# Side-chain choices in a minibinder for a polyketide cyclase

Target, a polyketide cyclase from Actinomycetes: MSAVSLNRYRFRSVWHVCAPPEAVYEVLSDIANYPRWWPEVRSATRIDDESGELRCRSFLPFDLVVRVRHSIRNQQAGLLRATLSGDLEGFASWEIIGRDGGTDLVFDQEVVVHKALLRRLVLIAKPFFRGNHDLMMRGGLKGLKQQLRIKAASRPD

Starting minibinder, 88 residues: SEELYRAIVDFLDRYLRENYPDFDYEDEEYKRFFNYIKEAAAIIVEAYYSGLGDEEEFRRSLKLLHKLMVAGFKRIFFDEYDPNFRED

The predicted pose of the binder on its target:
């Protein structure tokens, strides 16, 4: 088993929210604002019109510093995709699907982890990184739901 | 090997209960968290019995598992960060 194989991860989640897909797209497309609703996203710093840097921390006692570059922003198709570099290398995407009573979200991510501490863990890195990701996504879902409630309450009639 | 795995898991579980006796260990988020700890323990035990490492590597892996469990538990359930956390 190669070191690259041990540090490669694929994640897929399906979320359900009671908000229209255009509201969901608006929140998810604004990566600079993630720290305001997504607890595990500690900061977001704009680099240029196409990219920024996120600092993330979940339950593991280290930060993941990831540069995010937009590759697809298509509201009509309900698709947001970015390439990732830095502590994580690969991609992440949201597929936003309107449904009766709300919106389905499909999160899809494939990354190689370049954080030195995780590479030293070789044998047990997978359960720890999977747990770290799971906490981050659970925090994101809770935060997103709260942000969408705030947005709906402030919407003019 | 199941005996060793169970002993490790029991030690880790008891460590948390003794140090955080007022915590609700029936919490579903806790159970989910601890399942990742059990998975890591199983991997360490399997590696040891498969001859992939010696006793020193086994001991180091267990020490690391214990430290990561405590740090993760504090982070998730007490919103605590250890800015000076060091892997030994």
């Amino acid at each position: 088993m190669s070191a690259v194989s041990l540090n490669r991860y694929r994640f897929r989640s399906v979320w359900h929210v009671c908000a229209p897909p255009e509201a969901v797209y608006e929140v998810l497309s604004d990566i600079a604002n993630y720290p305001r609703w997504w607890p595990e996203v500690r900061s977001a710093t704009r680099i240029d019109d196409e990219s920024g840097e996120l600092r993330c921390r979940s339950f593991l006692p280290f930060d993941l510093v990831v540069r995010v570059r937009h590759s697809i922003r298509n509201q009509q198709a309900g698709l947001l995709r970015a390439t990732l570099s830095g502590d994580l290398e690969g991609f992440a995407s949201w597929e936003i699907i309107g449904r009766d009573g709300g919106t389905d979200l499909v999160f899809d991510q494939e990354v190689v982890v370049h954080k030195a501490l995780l590479r030293r863990l070789v044998l047990i890195a997978k359960p720890f990184f999977r747990g770290n990701h799971d906490l981050m996504m659970r925090g994101g879902l809770k935060g997103l739901k709260q942000q969408l409630r705030i947005k709906a309450a402030s919407r003019p009639d | 090997s199941e005996e060793l795995y169970r002993a490790i898991v029991d030690f880790l579980d008891r460590y948390l209960r003794e140090n955080y006796p007022d915590f609700d260990y029936e919490d579903e988020e806790y159970k989910r968290f601890f399942n990742y700890i059990k998975e890591a323990a199983a991997i360490i035990v399997e590696a040891y019995y498969s001859g992939l490492g010696d006793e020193e590597e086994f001991r180091r892996s267990l020490k690391l598992l214990h430290k990561l469990m405590v740090a993760g538990f504090k982070r998730i359930f007490f919103d605590e960060y250890d800015p000076n956390f060091r892997e030994d």

The target site has a hydrophobic center, formed by Phe59 and Pro61 in a loop and by Leu121, Leu123, Ile124, Pro127, Phe128 and Leu135 in a partly helical stretch. Its charged residues include Arg130, Asp134 and Arg138. The binder lays helices 2 and 3 across this surface.

All structures and binding effects here are computed, and none has been tested by experiment. Each candidate is made from and compared with the template, the best design so far.

1. What does A40F do in binder helix 2? It weakens predicted binding. Binder Ala40 rests against target Ile124 and Phe128, and with phenylalanine there the complex cannot be modeled reliably. The ring may need more room than the helix leaves.

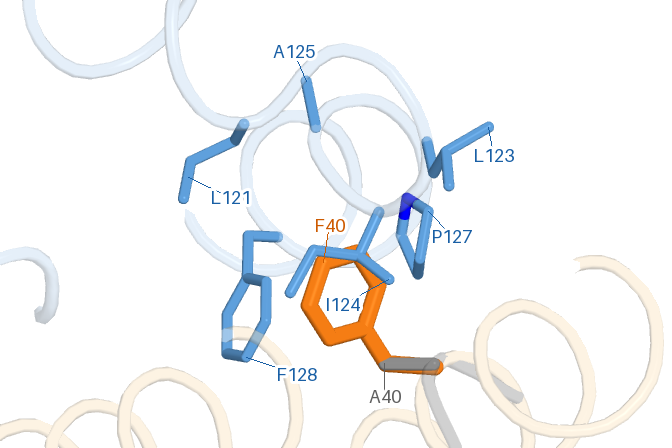
A40F is overlaid on the template's pose, with the old side chain gray, the new one orange and target residues, including Ile124 and Phe128, blue. In every panel, a dashed line is a polar contact in that particular model; the discussion ignores those that don't recur across predictions.

2. How does tryptophan fare at the same position, as A40W? Predicted affinity is lower. A double ring replaces the methyl group facing target Ile124 and Phe128, and no dependable binding arrangement emerges, possibly because of crowding.

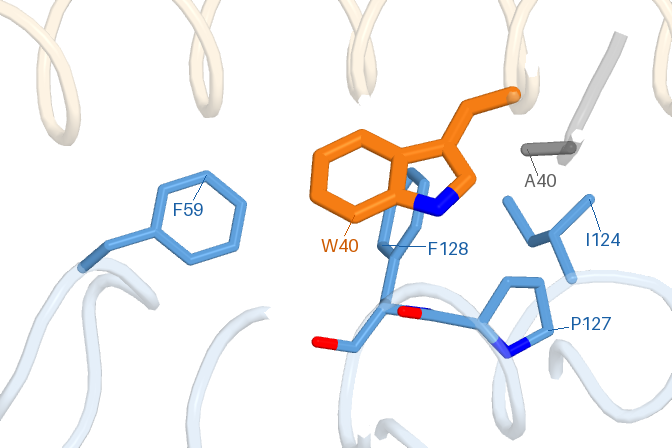
A40W is shown with target Phe59, Ile124, Pro127 and Phe128.

3. What about a polar side chain, with A40N? Predicted binding is weaker, and the binder's placement is uncertain. Asparagine is larger than alanine, and its amide would probably lack hydrogen-bond partners between target Ile124 and Phe128.

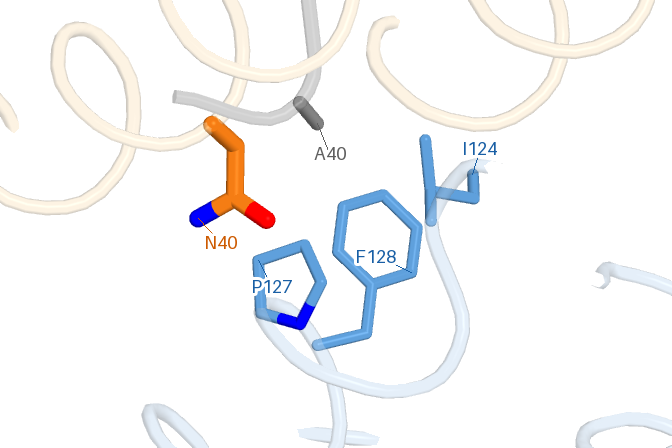
A40N appears beside target Ile124, Pro127 and Phe128.

4. Does I37L, a turn earlier in helix 2, make a difference? Predicted affinity is about the same. Both isomers touch target Phe128, suggesting that this contact tolerates either branching pattern. The template keeps isoleucine.

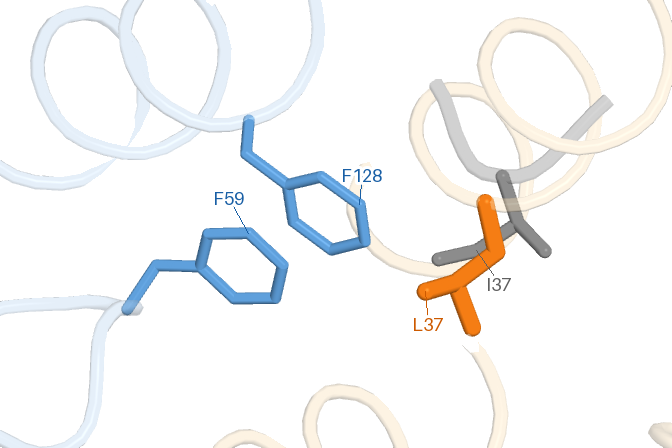
I37L is shown with target Phe59 and Phe128.

5. What follows from A40Y? The candidate has weaker predicted binding and no well-defined position on the target. Tyrosine's ring is probably too bulky for the space alanine occupies against target Ile124 and Phe128.

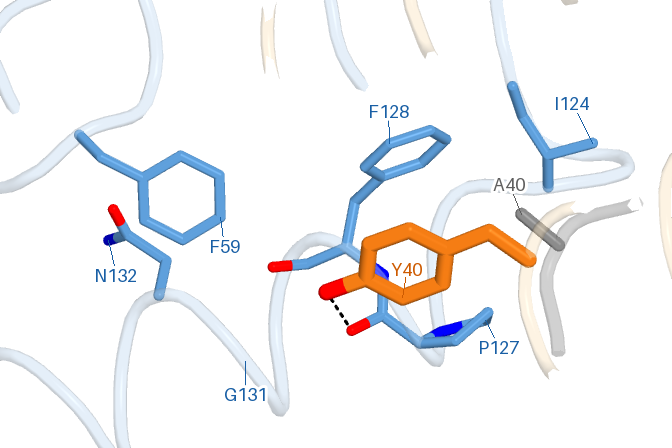
Target residues around A40Y include Ile124, Phe128 and Asn132.

6. How does A71L in helix 3 compare? Predicted affinity is essentially unchanged. Leucine meets target Pro61 as alanine does, and binder Ala47 picks up a contact with target Leu123. The extra hydrophobic bulk brings no evident benefit and is not kept.

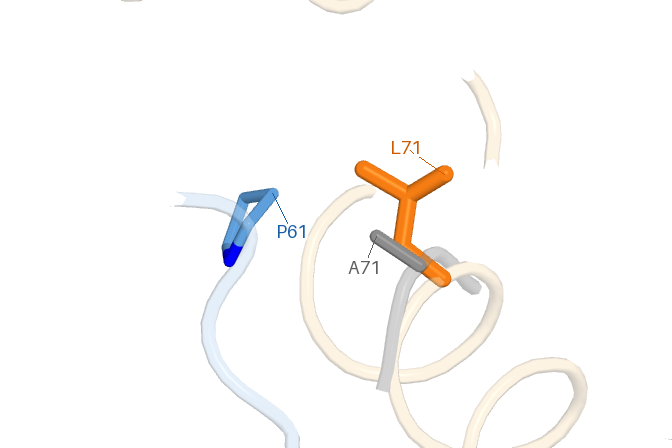
A71L appears beside target Pro61.

7. What happens when R60K in helix 3 accompanies E87F in the binder's terminal loop? Predicted binding is stronger. Neither arginine nor lysine at binder position 60 touches the target consistently. Binder Glu87 only grazes target Arg120, whereas phenylalanine nestles against target Phe62, Leu117, Arg120 and Leu121. Binder Tyr81 also gains a hydrogen bond to target Arg57, while binder Ala71 leaves target Pro61. Burial of the new ring is the likeliest explanation, although neither substitution is tested alone. Both enter the template.

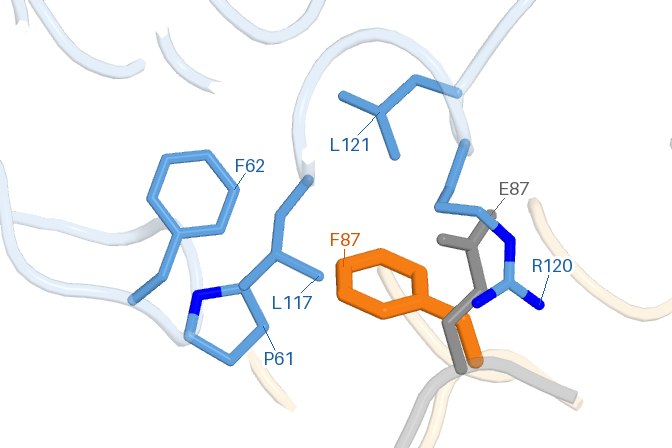
E87F is shown with target Phe62, Leu117, Arg120 and Leu121.

8. What comes of pairing Y36S in helix 2 with L64M in helix 3? Predicted affinity is far lower, with no reliable model of the complex. In the template, binder Tyr36 spans target Arg130, Gly131 and Asp134, and binder Leu64 meets target Leu121. Serine would give up the ring's broad contact, but methionine may share the blame.

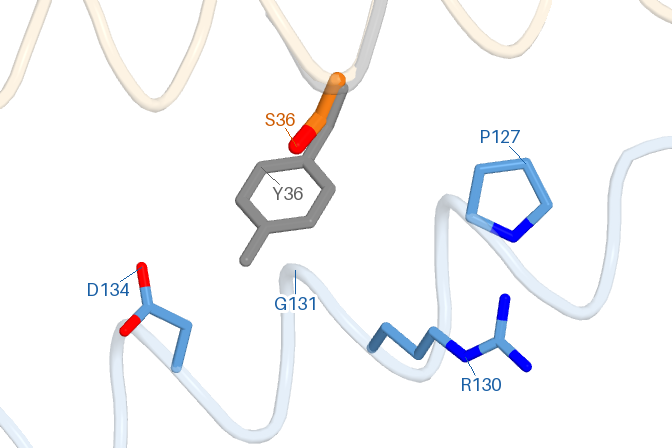
Y36S is overlaid on the template's pose near target Arg130, Gly131 and Asp134.

9. And if Y36S comes with F87W? Predicted binding is again far weaker, and the binder's position is unresolved. Tryptophan might fit poorly where binder Phe87 meets target Phe62 and Leu121. The substitution shared with the previous candidate points toward the loss of binder Tyr36, without isolating it.

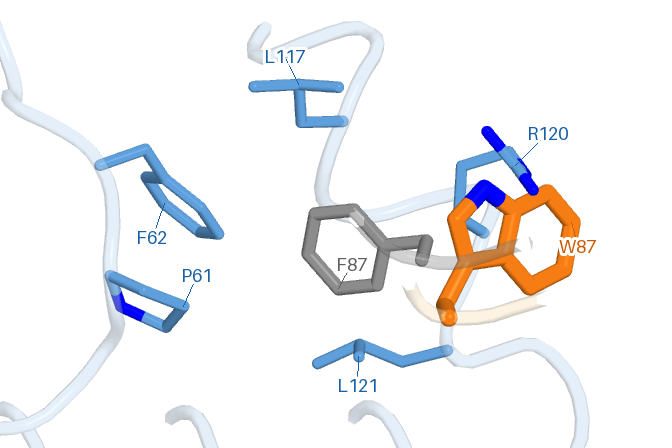
F87W is overlaid on the template's pose near target Phe62, Leu117, Arg120 and Leu121.

10. What is the effect of I44V in helix 2? Predicted affinity stays about level. The shorter valine scarcely reaches target Ile124, which isoleucine lies against. Binder Tyr36 gains contact with target Pro127, while binder Tyr81 loses its hydrogen bond to target Arg57. The template retains isoleucine.

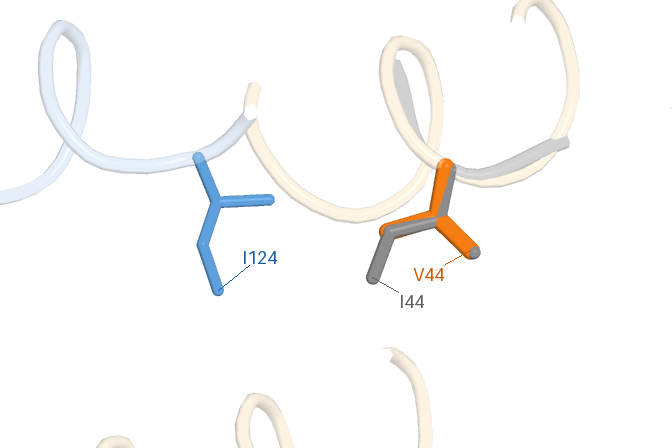
I44V appears beside target Ile124.

11. How does helix 3 respond to L65W? Predicted binding weakens. Binder Leu65 sits against target Phe128, and the tryptophan candidate has no trustworthy placement. The larger side chain may disrupt an already close fit.

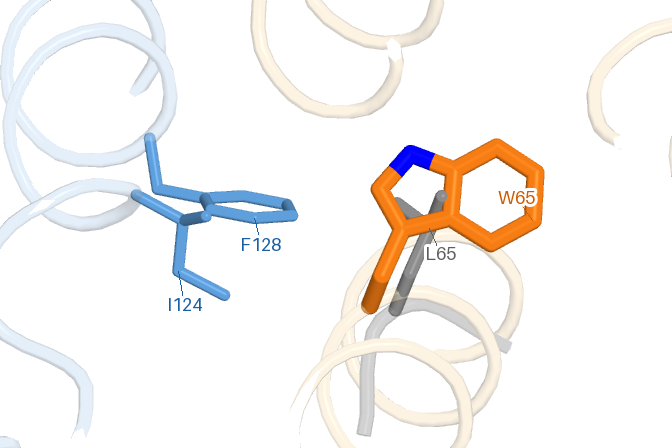
L65W is shown with target Ile124 and Phe128.

12. Does exchanging positive residues in helix 2, with R32K, matter? Predicted affinity is lower. Both side chains touch target Arg138 and hold a like charge near it, so the contacts do not explain the difference.

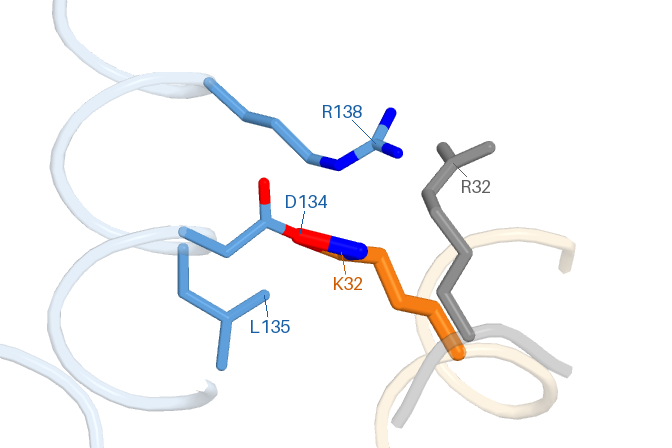
R32K is shown with target Asp134, Leu135 and Arg138.

13. What does an aliphatic substitution, A40L, bring? Predicted binding is far weaker. Alanine's fit against target Ile124 and Phe128 gives way to an uncertain complex. Crowding is again plausible, though size alone cannot explain why the drop is steeper than with the aromatic rings.

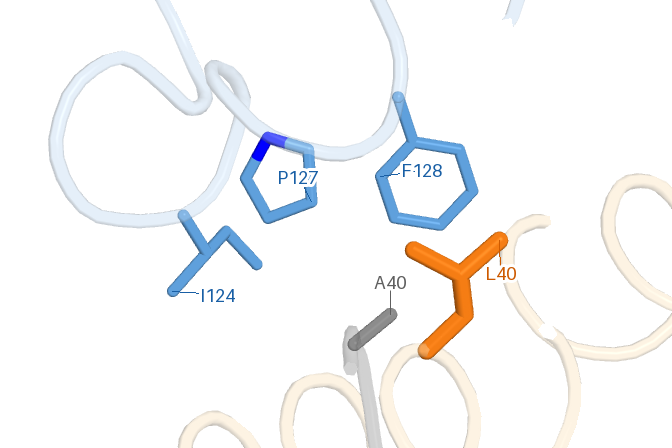
A40L appears beside target Ile124, Pro127 and Phe128.

14. Where does A40V stand? Its predicted affinity is lower than the template's. Valine keeps contact with target Phe128 but trades target Ile124 for Pro127. Binder Tyr36 and Ile43 lose contact with target Arg130 and Leu123, respectively, although binder Glu29 gains a salt bridge to target Arg138. Even modest extra bulk seems to disturb how helix 2 sits.

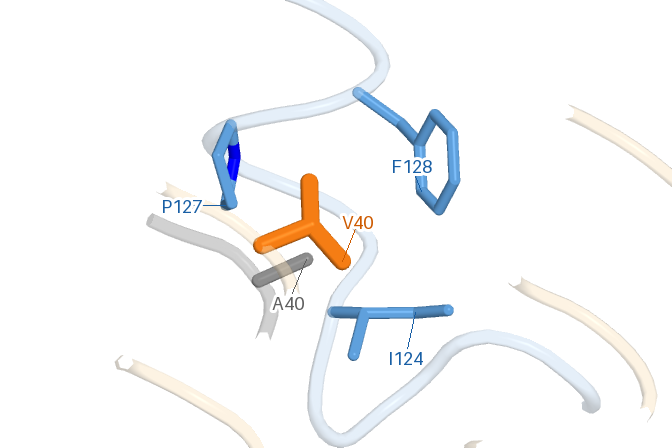
A40V is shown with target Ile124, Pro127 and Phe128.

15. What does F85H do in the terminal loop? It makes predicted binding weaker and leaves the binding geometry in doubt. Binder Phe85 lies against target Pro61, and the smaller, more polar histidine is probably a poorer partner for proline's nonpolar ring.

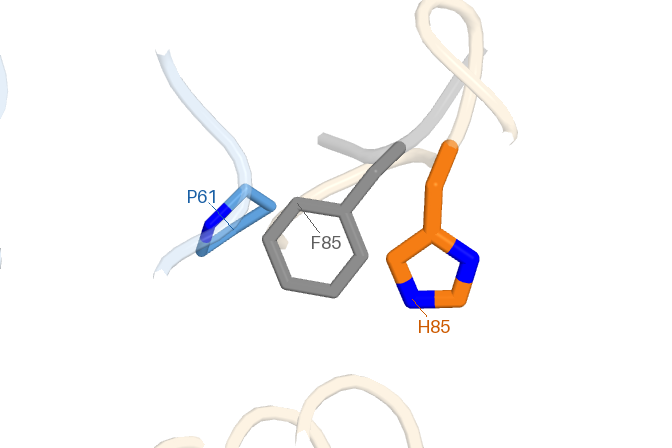
F85H is overlaid on the template's pose beside target Pro61.

16. How does A47M in helix 2 fare? Predicted affinity falls. Methionine makes firm contact with target Leu123, which alanine only brushes. Binder Glu29 and Arg32 gain salt bridges to target Arg138 and Asp134, respectively. However, binder Ala40 shifts from target Ile124 to Pro127, and binder Arg75 loses its hydrogen bond to the backbone of target Ser58. These rearrangements may cost more than the new contacts provide.

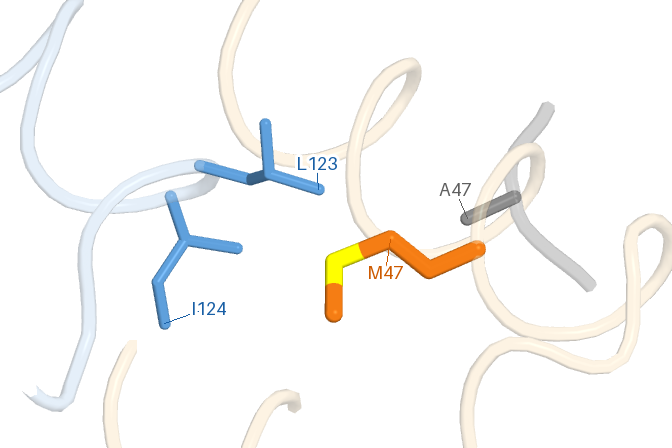
A47M appears with target Leu123 and Ile124.

17. What happens with R75Q in helix 3? Predicted binding is far stronger. Binder Arg75 hydrogen-bonds to the backbone of target Ser58 but brings positive charge close to target Arg42. Glutamine lies against target Arg57 and hydrogen-bonds to the backbone of target Ser58, Phe59 and Leu60. Its neutral amide, both donor and acceptor, probably suits this loop while relieving repulsion. Binder Glu29 and Arg32 also gain salt bridges to target Arg138 and Asp134, though binder Tyr81 loses its hydrogen bond to target Arg57. R75Q joins the template.

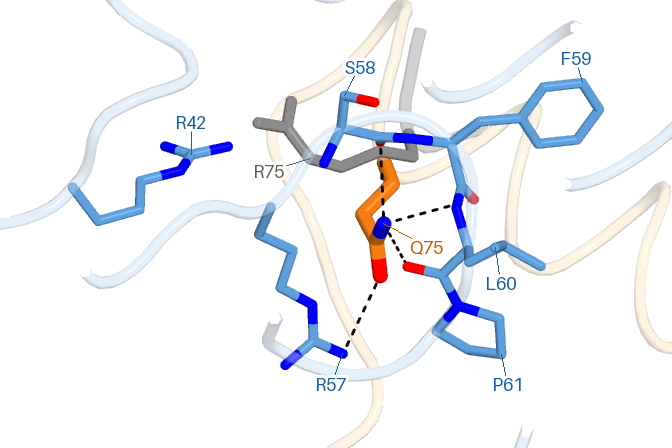
R75Q is shown with target Arg42, Arg57, Ser58, Phe59 and Leu60.

18. What does shortening an acidic side chain in helix 2, with E29D, do? Predicted affinity is higher. Glutamate forms a salt bridge with target Arg138, whereas aspartate rests against that arginine and pairs with both it and target Lys142. Binder Ile37 also gains contact with target Phe59. The shorter chain appears to position its charge better between the two basic residues, and the substitution is kept.

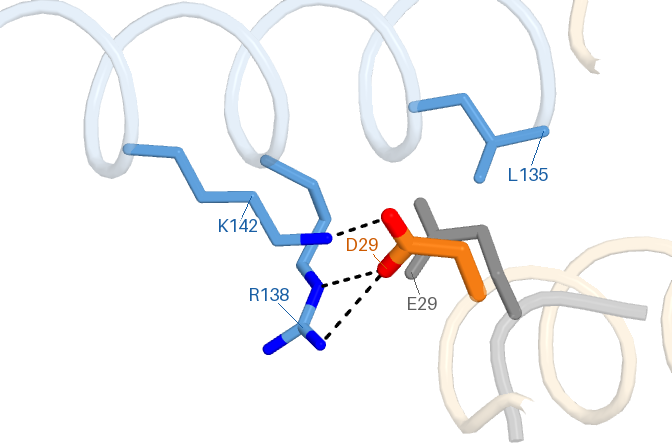
E29D is shown with target Leu135, Arg138 and Lys142.

The best design overall carries E29D, R60K, R75Q and E87F, and its predicted binding is far stronger than that of the starting minibinder.

Its sequence: SEELYRAIVDFLDRYLRENYPDFDYEDEDYKRFFNYIKEAAAIIVEAYYSGLGDEEEFRKSLKLLHKLMVAGFKQIFFDEYDPNFRFD

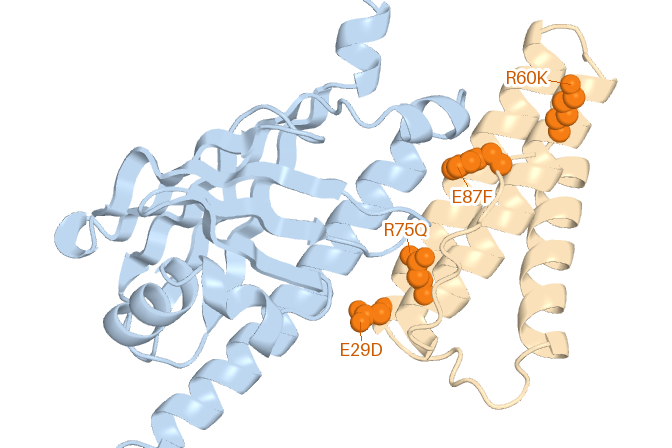
The final complex shows the target in pale blue and the binder in pale orange, with side chains that differ from the start as orange spheres.

For this target, the predictions favor a close-fitting hydrophobic center. That means a small alanine at binder position 40 and leucine at 65, both against target Phe128, with isoleucine or leucine at binder position 37. Around this center, they favor binder Phe85 against target Pro61. Judging from paired substitutions, they also favor binder Tyr36 across target Arg130, Gly131 and Asp134, and binder Phe87 against target Phe62 and Leu121.

At the polar edges, predicted affinity is higher with a neutral amide, binder Gln75, facing the target's loop backbone, and a short acid, binder Asp29, facing target Arg138 and Lys142. Arginine is preferred to lysine at binder position 32. The predictions argue against enlarging binder position 40, or placing methionine at 47, tryptophan at 65, histidine at 85 or arginine at 75, where its charge lies close to target Arg42.